# Editing a helical minibinder against an MmcQ/YjbR family protein

The target, an MmcQ/YjbR family DNA-binding protein from a Chloroflexota bacterium: MTVEDAARLALALPEVNEGTRFGHRTWFVAGQGFAWERPLSKADVRRLGGEPPPEGPLLAVRVANLEEKEVLMMDPPHGFFDIEHFRGYPAVLVRLQLVDEDLLKMALVEAWHACAPPSLAAVAPPRPLRREG

The starting minibinder, 66 residues long: MSASRRIFIRAMRRYSKEKGLSASELRNLMQDSELYYNFRRFRKKYASDDEDIIDAFIAFIKENYE

Backbone model:
């Protein structure tokens, strides 16, 4: 997937607008950025200790809470990973080149629900099931 | 409003002026929960006055967000 695909899927959600955050495309609901382009910072690269950074565009997405993040990261979908910068915060990184549309859409809907106020969430599409089948 | 929130807002206004951000961009930073979470963690390391904390946090932003 591409950043344009992420933009299309995010903007299809209720009351989403696009802006910028530190010069990177960011999608907001009720003033909260639920997904954003997040290249690794200088500090992030330094923490890799000489390991090459991931190739391709990185998208940060909110997760509902730390418990759900912990469960997700026990067996993450291919392309999902964490960084030290997000320790103790319910967000993860997604390598867009490694995910398909269904997985990216699911992640963006979950992120939207993590940030949407309750009144808006009550009239929105339901959250995806964590297991399909 | 808490004392931490007031200092954070002052830092965002200074950062915005330095970078020439739009009013919309500043508003979004002022309510950014991820940035505020890291401001609070950052501030726990400092027993300095408000101006020293603001300058140090702007330096932190340049290393960790830019």

The site on the target has an aromatic part, including Phe22, His85, Phe86 and Tyr89, and a basic part, including Arg21, Arg46 and Arg47. The binder meets it mainly with its second, third and fourth helices. All structures and outcomes here come from computation, not experiment.

Every edit is to the binder. Each design is built on the working design, the best so far, and compared with it.

## Design 1

Serine in place of Gln31, tryptophan in place of both Glu34 and Leu35, and tyrosine in place of Glu63: predicted binding deteriorates sharply. No reliable pose emerges, so we can only consider what was removed. Glu34 forms a salt bridge with target Arg21, hydrogen-bonds to His85 and lies against Phe86 and Tyr89. Tryptophan is much bulkier and cannot supply the charge.

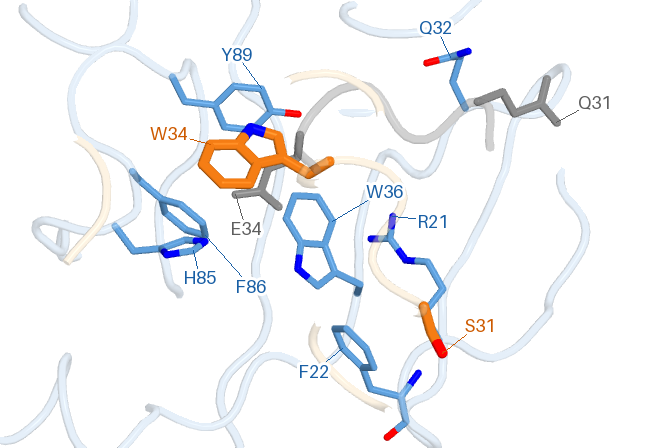
Tryptophan at 34 and serine at 31 near target Arg21, Gln32 and His85, with old side chains gray, new ones orange and target residues blue. Only one of the repeated predictions is pictured each time, with dashes for its possible hydrogen bonds; the description keeps to bonds found in a majority of the models.

## Design 2

The computed outcome for glutamate in place of Tyr15, tyrosine in place of Leu35, glutamine in place of Glu63 and aspartate in place of Tyr65 is a heavy loss. The binder's placement becomes uncertain. Both original tyrosines pack against target Phe22, and carboxylates are probably poor company for that nonpolar ring.

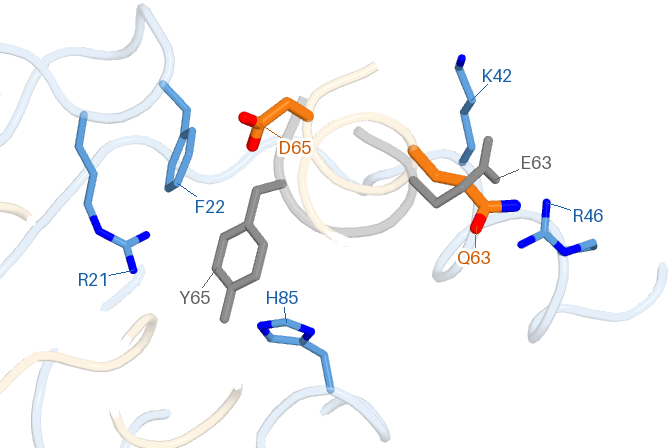
Aspartate at 65 and glutamine at 63, laid onto the earlier pose, with target Phe22, Arg46 and His85.

## Design 3

With phenylalanine in place of both Leu35 and Tyr37, isoleucine in place of Glu63 and histidine in place of Asn64, the binder is expected to be far inferior. The phenylalanines keep their packing, but polar contacts go. Position 37 loses its hydrogen bonds to the target backbone at Arg87 and Gly88, 63 its salt bridge to target Arg46, and 64 its bonds to target Arg38 and Arg47. These losses may add up.

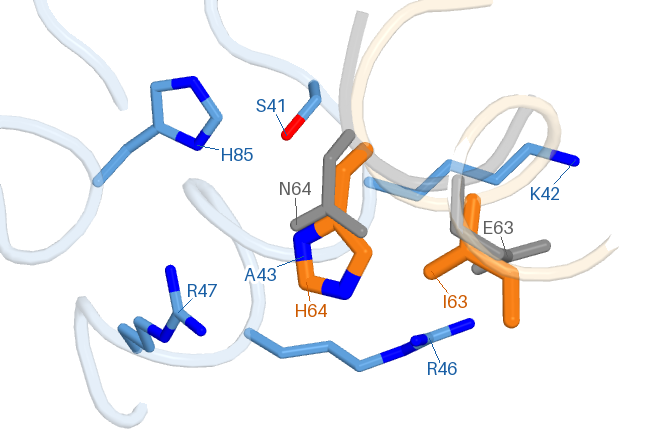
Histidine at 64 and isoleucine at 63 beside target Ala43, Arg46 and Arg47.

## Design 4

Summary for tyrosine in place of both Glu25 and Glu34, valine in place of Leu29 and leucine in place of Glu66: a large predicted setback. The model finds no convincing pose. Glu25 had hydrogen-bonded to target Thr20, and removing three acids plausibly suits an arginine-rich site badly.

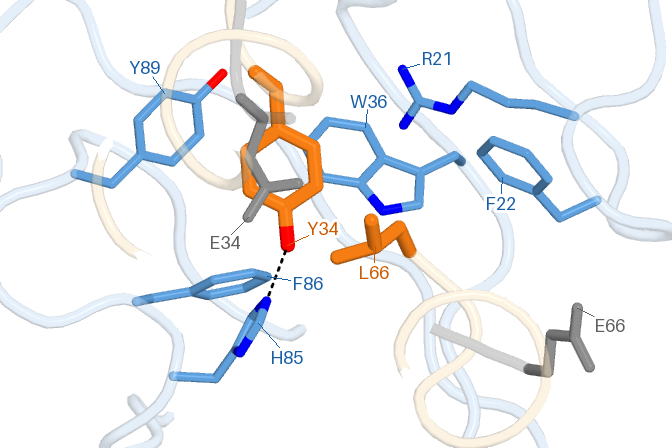
Tyrosine at 34 and leucine at 66, shown with target Arg21, His85 and Tyr89.

## Design 5

Seemingly, the variant with proline in place of Ser33, phenylalanine in place of both Tyr37 and Tyr65, and tryptophan in place of Phe60 has far lower predicted affinity. Trp60 gains packing against target His85, but Phe65 cannot hydrogen-bond to that histidine. Pro33 gives up the bonds to target Gln32 and Tyr89, and binder Glu34 leaves target Phe86. The new packing apparently cannot compensate.

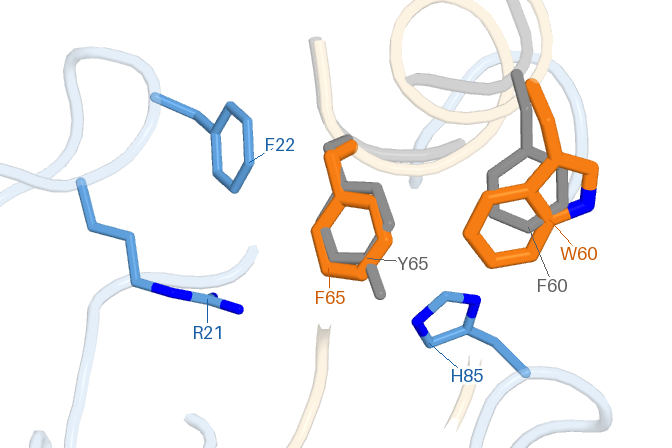
Phenylalanine at 65 and tryptophan at 60 near target Arg21, Phe22 and His85.

## Design 6

Modeling suggests that proline in place of Tyr15, glycine in place of Gln31, arginine in place of Glu34 and aspartate in place of Glu66 greatly loosen binding. The pose is unresolved. Proline and glycine both tend to destabilize helices, and Arg34 puts a positive charge where target Arg21 had an acidic partner.

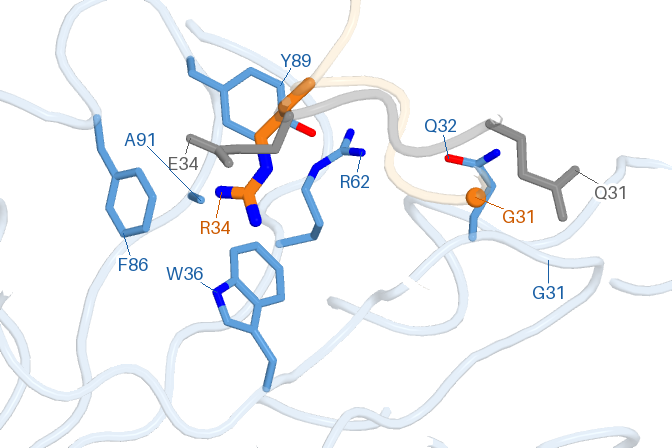
Arginine at 34 and glycine at 31, laid onto the earlier pose, with target Gln32, Phe86 and Tyr89.

## Design 7

Glutamine in place of both Glu25 and Glu66, tryptophan in place of Glu34 and phenylalanine in place of Ile61: predicted binding falls steeply. There is no dependable complex to inspect. Besides the loss of Glu34, a ring at 61 might crowd target Phe22, against which the isoleucine packs.

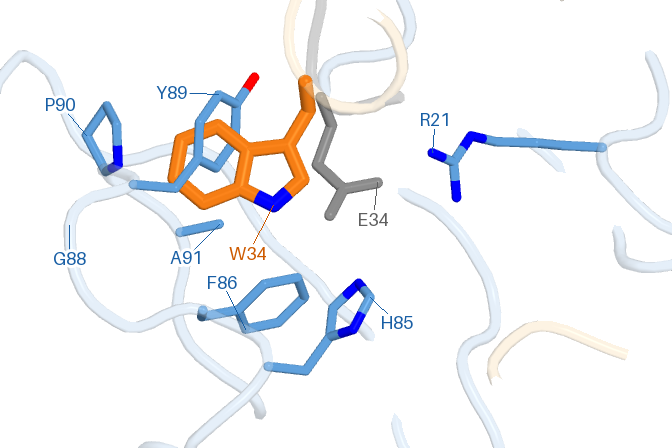
Tryptophan at 34, laid onto the earlier pose, among target Arg21, His85, Phe86 and Tyr89.

## Design 8

For valine in place of Leu29, leucine in place of both Asn38 and Glu63, and isoleucine in place of Glu66, the computed result is a large loss. The binder finds no settled position. Asn38 and Glu66 only graze the target, so I would sooner suspect the missing salt bridge to target Arg46, or valine's shorter reach toward target Phe22.

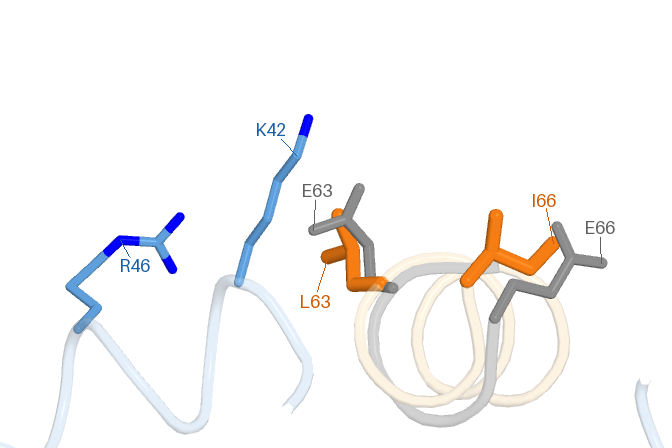
Leucine at 63 and isoleucine at 66 with target Lys42 and Arg46.

## Design 9

With glutamine in place of Tyr15, glycine in place of Asp32, aspartate in place of Glu34 and lysine in place of Glu63, we expect a much poorer binder. No trustworthy pose results. Both acids that pair with target Arg21 are removed or shortened, and the charge facing target Arg46 is reversed.

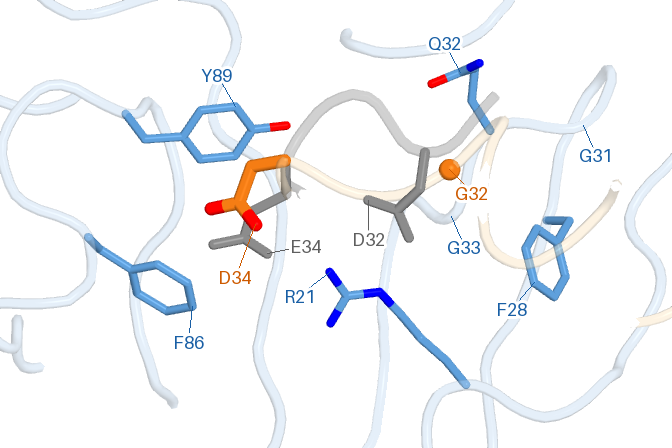
Aspartate at 34 and glycine at 32, laid onto the earlier pose, near target Arg21, Phe86 and Tyr89.

## Design 10

Methionine in place of Leu29, leucine in place of Gln31, tyrosine in place of Arg41 and glutamine in place of Glu63 add up to a major predicted setback. The docking is uncertain. Binder Arg41 sits near the like charge of target Arg87, but it also hydrogen-bonds to that residue's backbone, so replacing it need not help. Gln63 cannot form a salt bridge.

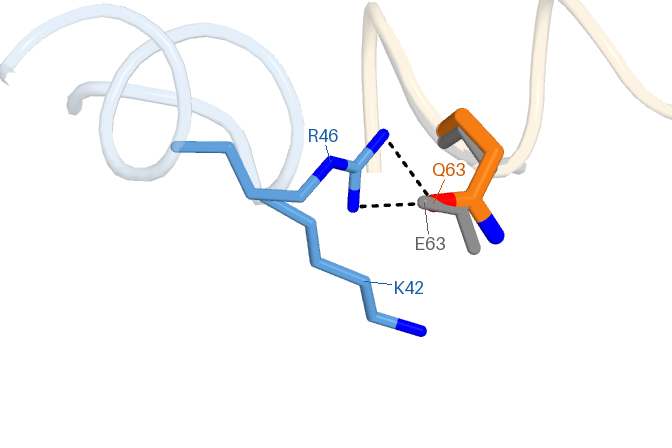
Glutamine at 63 with target Lys42 and Arg46.

## Design 11

Given glutamine in place of Asp32, phenylalanine in place of Glu34, aspartate in place of Glu63 and serine in place of Glu66, computed affinity is far lower. The model cannot place the binder with confidence. Position 63 stays acidic, but both of target Arg21's charged partners are gone, which seems the likelier trouble.

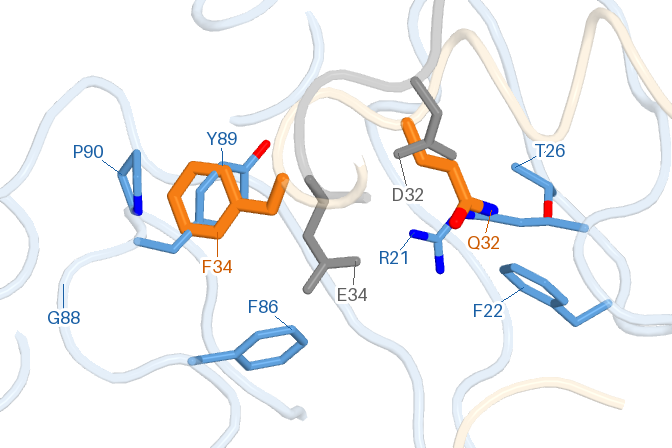
Phenylalanine at 34 and glutamine at 32, laid onto the earlier pose, near target Arg21 and Phe86.

## Design 12

The modeled complex suggests that asparagine in place of Gln31, lysine in place of Arg40, threonine in place of Asp55 and aspartate in place of Glu63 tighten binding. Asp63 keeps the salt bridge to target Arg46 and the backbone bond to Ala43, but loses the bond to target Ser41. Asn31 keeps its backbone bond to target Gln32 and stops packing on target Gly31. Positions 40 and 55 make no steady contact, so the contacts do not explain the gain. This becomes the working design, with all four edits carried forward.

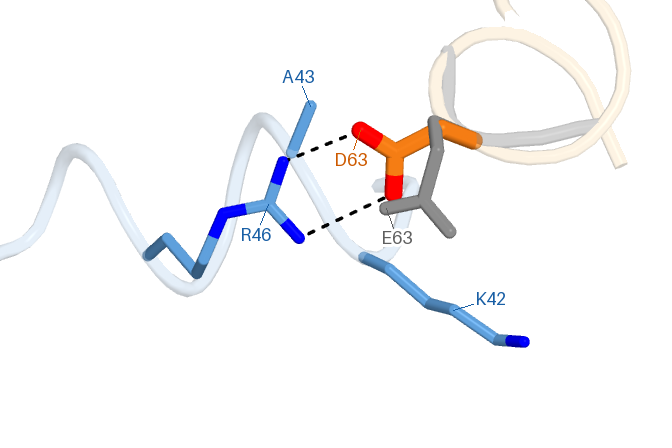
Aspartate at 63 beside target Lys42, Ala43 and Arg46.

## Design 13

Proline in place of Glu34, aspartate in place of Leu35, phenylalanine in place of Tyr37 and lysine in place of Asp63: modeled binding deteriorates badly. Asp35 takes over the bonds to target Arg21 and His85 that Pro34 cannot make. However, binder Asp32 loses its own salt bridge, and Lys63 brings a positive charge up to target Arg46. Moving the acid one position along evidently does not offset the other changes.

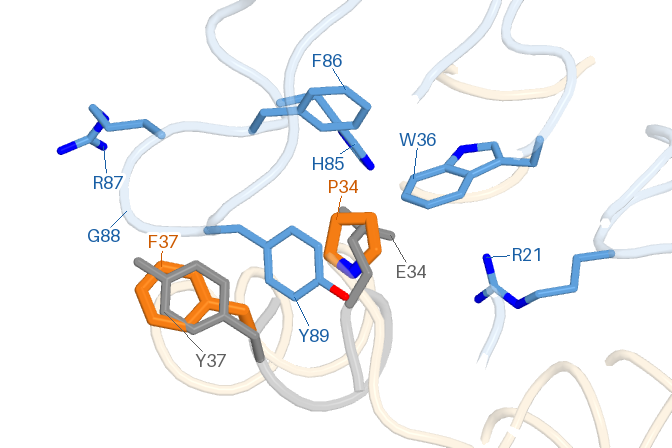
Proline at 34 and phenylalanine at 37 near target Phe86, Gly88 and Tyr89.

## Design 14

The predicted outcome for isoleucine in place of Tyr15, glycine in place of Glu34, glutamate in place of Asp63 and phenylalanine in place of Tyr65 is a severe loss. No clear pose forms. Glu63 merely restores the starting residue, whereas Gly34 and Phe65 remove both side chains that hydrogen-bond to target His85, a more plausible cause.

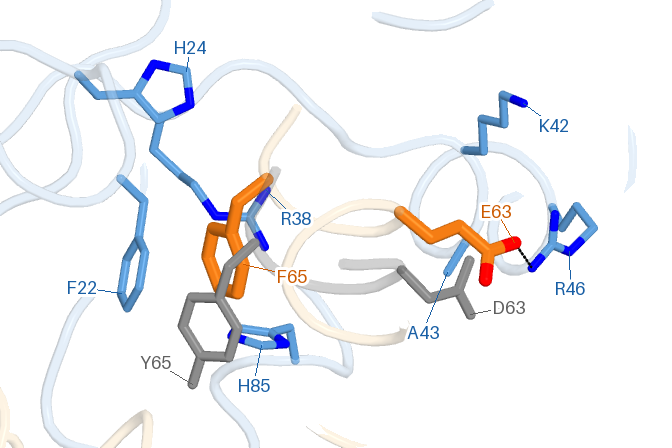
Phenylalanine at 65 and glutamate at 63 with target Phe22, Arg46 and His85.

## Design 15

With methionine in place of Ile61, glutamate in place of Asp63, histidine in place of Tyr65 and lysine in place of Glu66, the binder is predicted to be much weaker. Its position is ill defined. Two residues that pack on target Phe22 change together, and Lys66 adds positive charge near a basic surface.

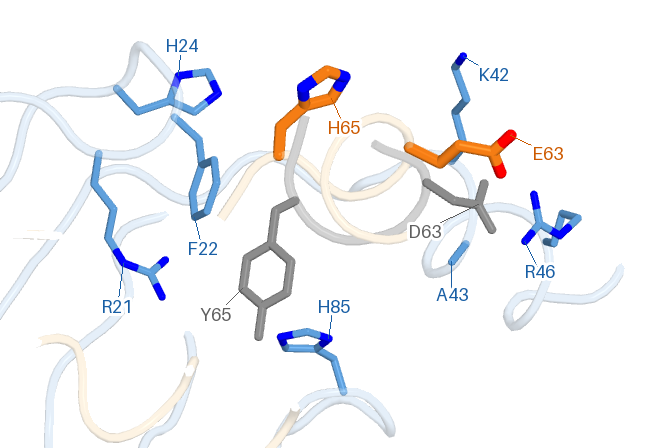
Glutamate at 63 and histidine at 65, laid onto the earlier pose, with target Phe22, Arg46 and His85.

## Design 16

In sum, leucine in place of both Tyr15 and Ile61, histidine in place of Asp32 and arginine in place of Glu34 bring a large computed setback. The complex is too uncertain to read. The leucines stay nonpolar, but target Arg21 loses both acidic partners and may be repelled by Arg34.

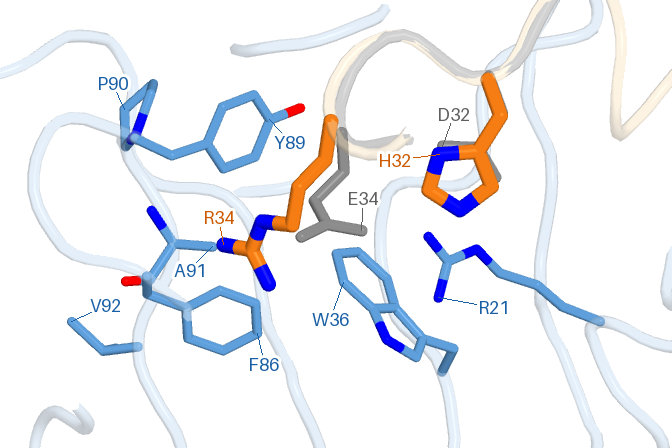
Arginine at 34 and histidine at 32, laid onto the earlier pose, near target Arg21, Phe86 and Tyr89.

## Design 17

With isoleucine in place of Leu29, alanine in place of both Ser33 and Leu35, and phenylalanine in place of Tyr37, predicted affinity appears higher. Ile29 now packs on target Arg21 as well as Phe22. Ala35 still touches Phe22, and binder Met12 joins it there. Binder Asn28 gains packing on target Arg21 and a bond to the Thr20 backbone, while Phe37 stays against target Gly88 and Tyr89.

The hydrogen bonds from positions 25, 31, 33 and 37 disappear, as does Glu34's salt bridge. A smaller residue at 35 may let the helices settle more snugly around target Phe22, though no edit is tested alone. Phe37 also appears in designs 3, 5 and 13, so it is unlikely to explain those losses by itself. All four edits pass into the working design.

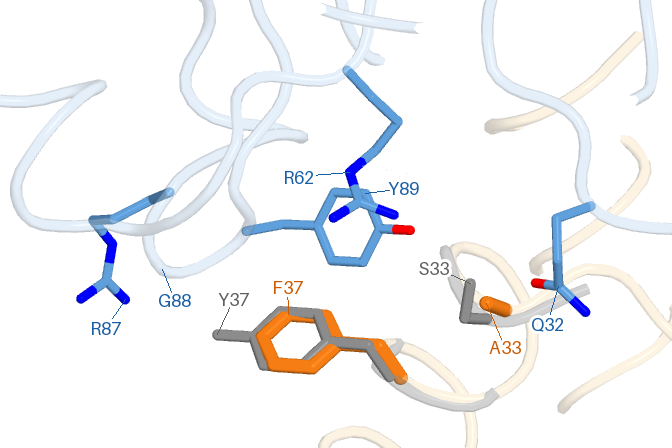
Phenylalanine at 37 and alanine at 33 near target Gln32, Gly88 and Tyr89.

## Design 18

The calculation suggests that valine in place of both Glu25 and Tyr65, glutamate in place of Asn28 and methionine in place of Phe37 loosen binding drastically. No credible pose remains. Glu25 now only brushes the target, so the likelier costs are Asn28's bond to target Thr20 and the two rings, which packed on target Tyr89, Phe22 and His85.

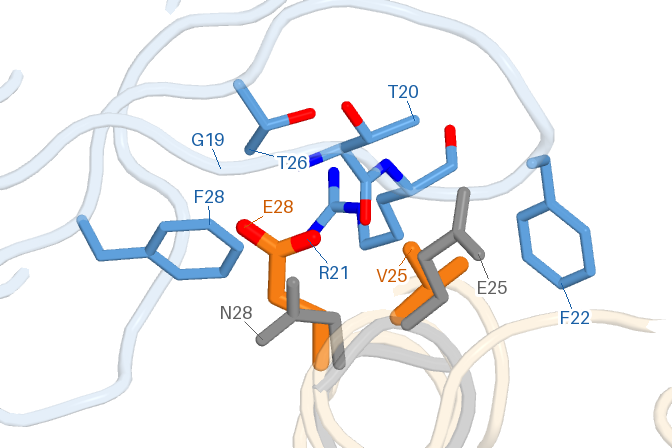
Glutamate at 28 and valine at 25, laid onto the earlier pose, near target Thr20, Arg21 and Phe28.

## Design 19

Serine in place of Asn28, glycine in place of Asn31, aspartate in place of Glu34 and histidine in place of Tyr65: predicted binding drops far below the working design's. The pose is again unreliable. Asp34 keeps the charge, but it and His65 are shorter than the residues they replace and may not reach target His85.

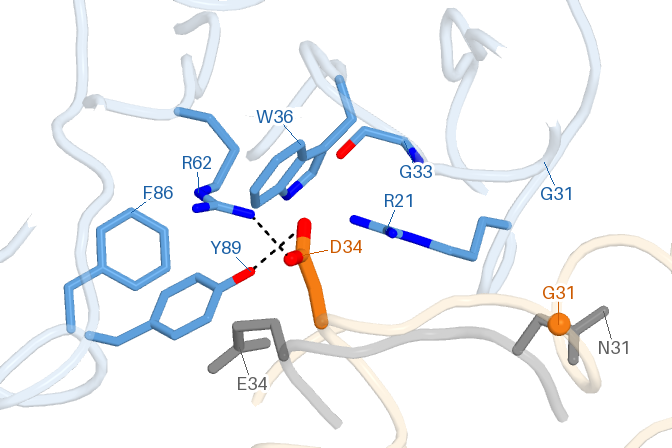
Aspartate at 34 and glycine at 31 with target Gly31, Phe86 and Tyr89.

## What this target wants

The best overall is design 17, which includes the edits from design 12. It has a confidently modeled interface and is predicted to bind far better than the start.

Its sequence: MSASRRIFIRAMRRYSKEKGLSASELRNIMNDAEAYFNFKRFRKKYASDDEDIITAFIAFIKDNYE

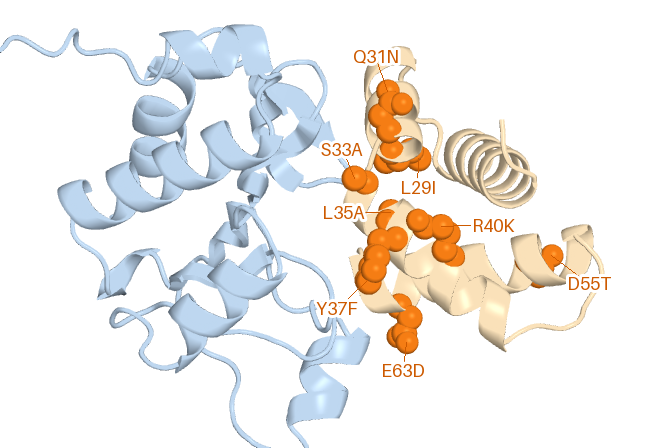
The final complex, with the target pale blue, the binder pale orange and side chains that differ from the start as orange spheres.

Edits always came in groups, so preferences at single positions are inferences. The predictions favor a nonpolar cradle for target Phe22, made of binder Met12, Tyr15, Ile29, Ala35, Ile61 and Tyr65. Position 35 seems to suit a small residue, and every design with an aromatic there fared badly. A ring at 37 covers target Gly88 and Tyr89 and needs no hydroxyl.

They also favor keeping binder Glu34 and Tyr65, both hydrogen-bonded to target His85. Every design that replaced either was predicted to be far worse, even with a close relative. Glu34's value may lie in its reach and packing, since its salt bridge proved dispensable.

Around the edge, the models favor acids at binder positions 32 and 63, facing target Arg21 and Arg46. They retain binder Asn28, Arg41 and Asn64 for hydrogen bonds to target Thr20, Arg87 and Arg47, respectively. They argue against neutralizing or reversing those acids, disturbing the hydrogen bonds to His85, and putting polar residues in place of the rings around Phe22.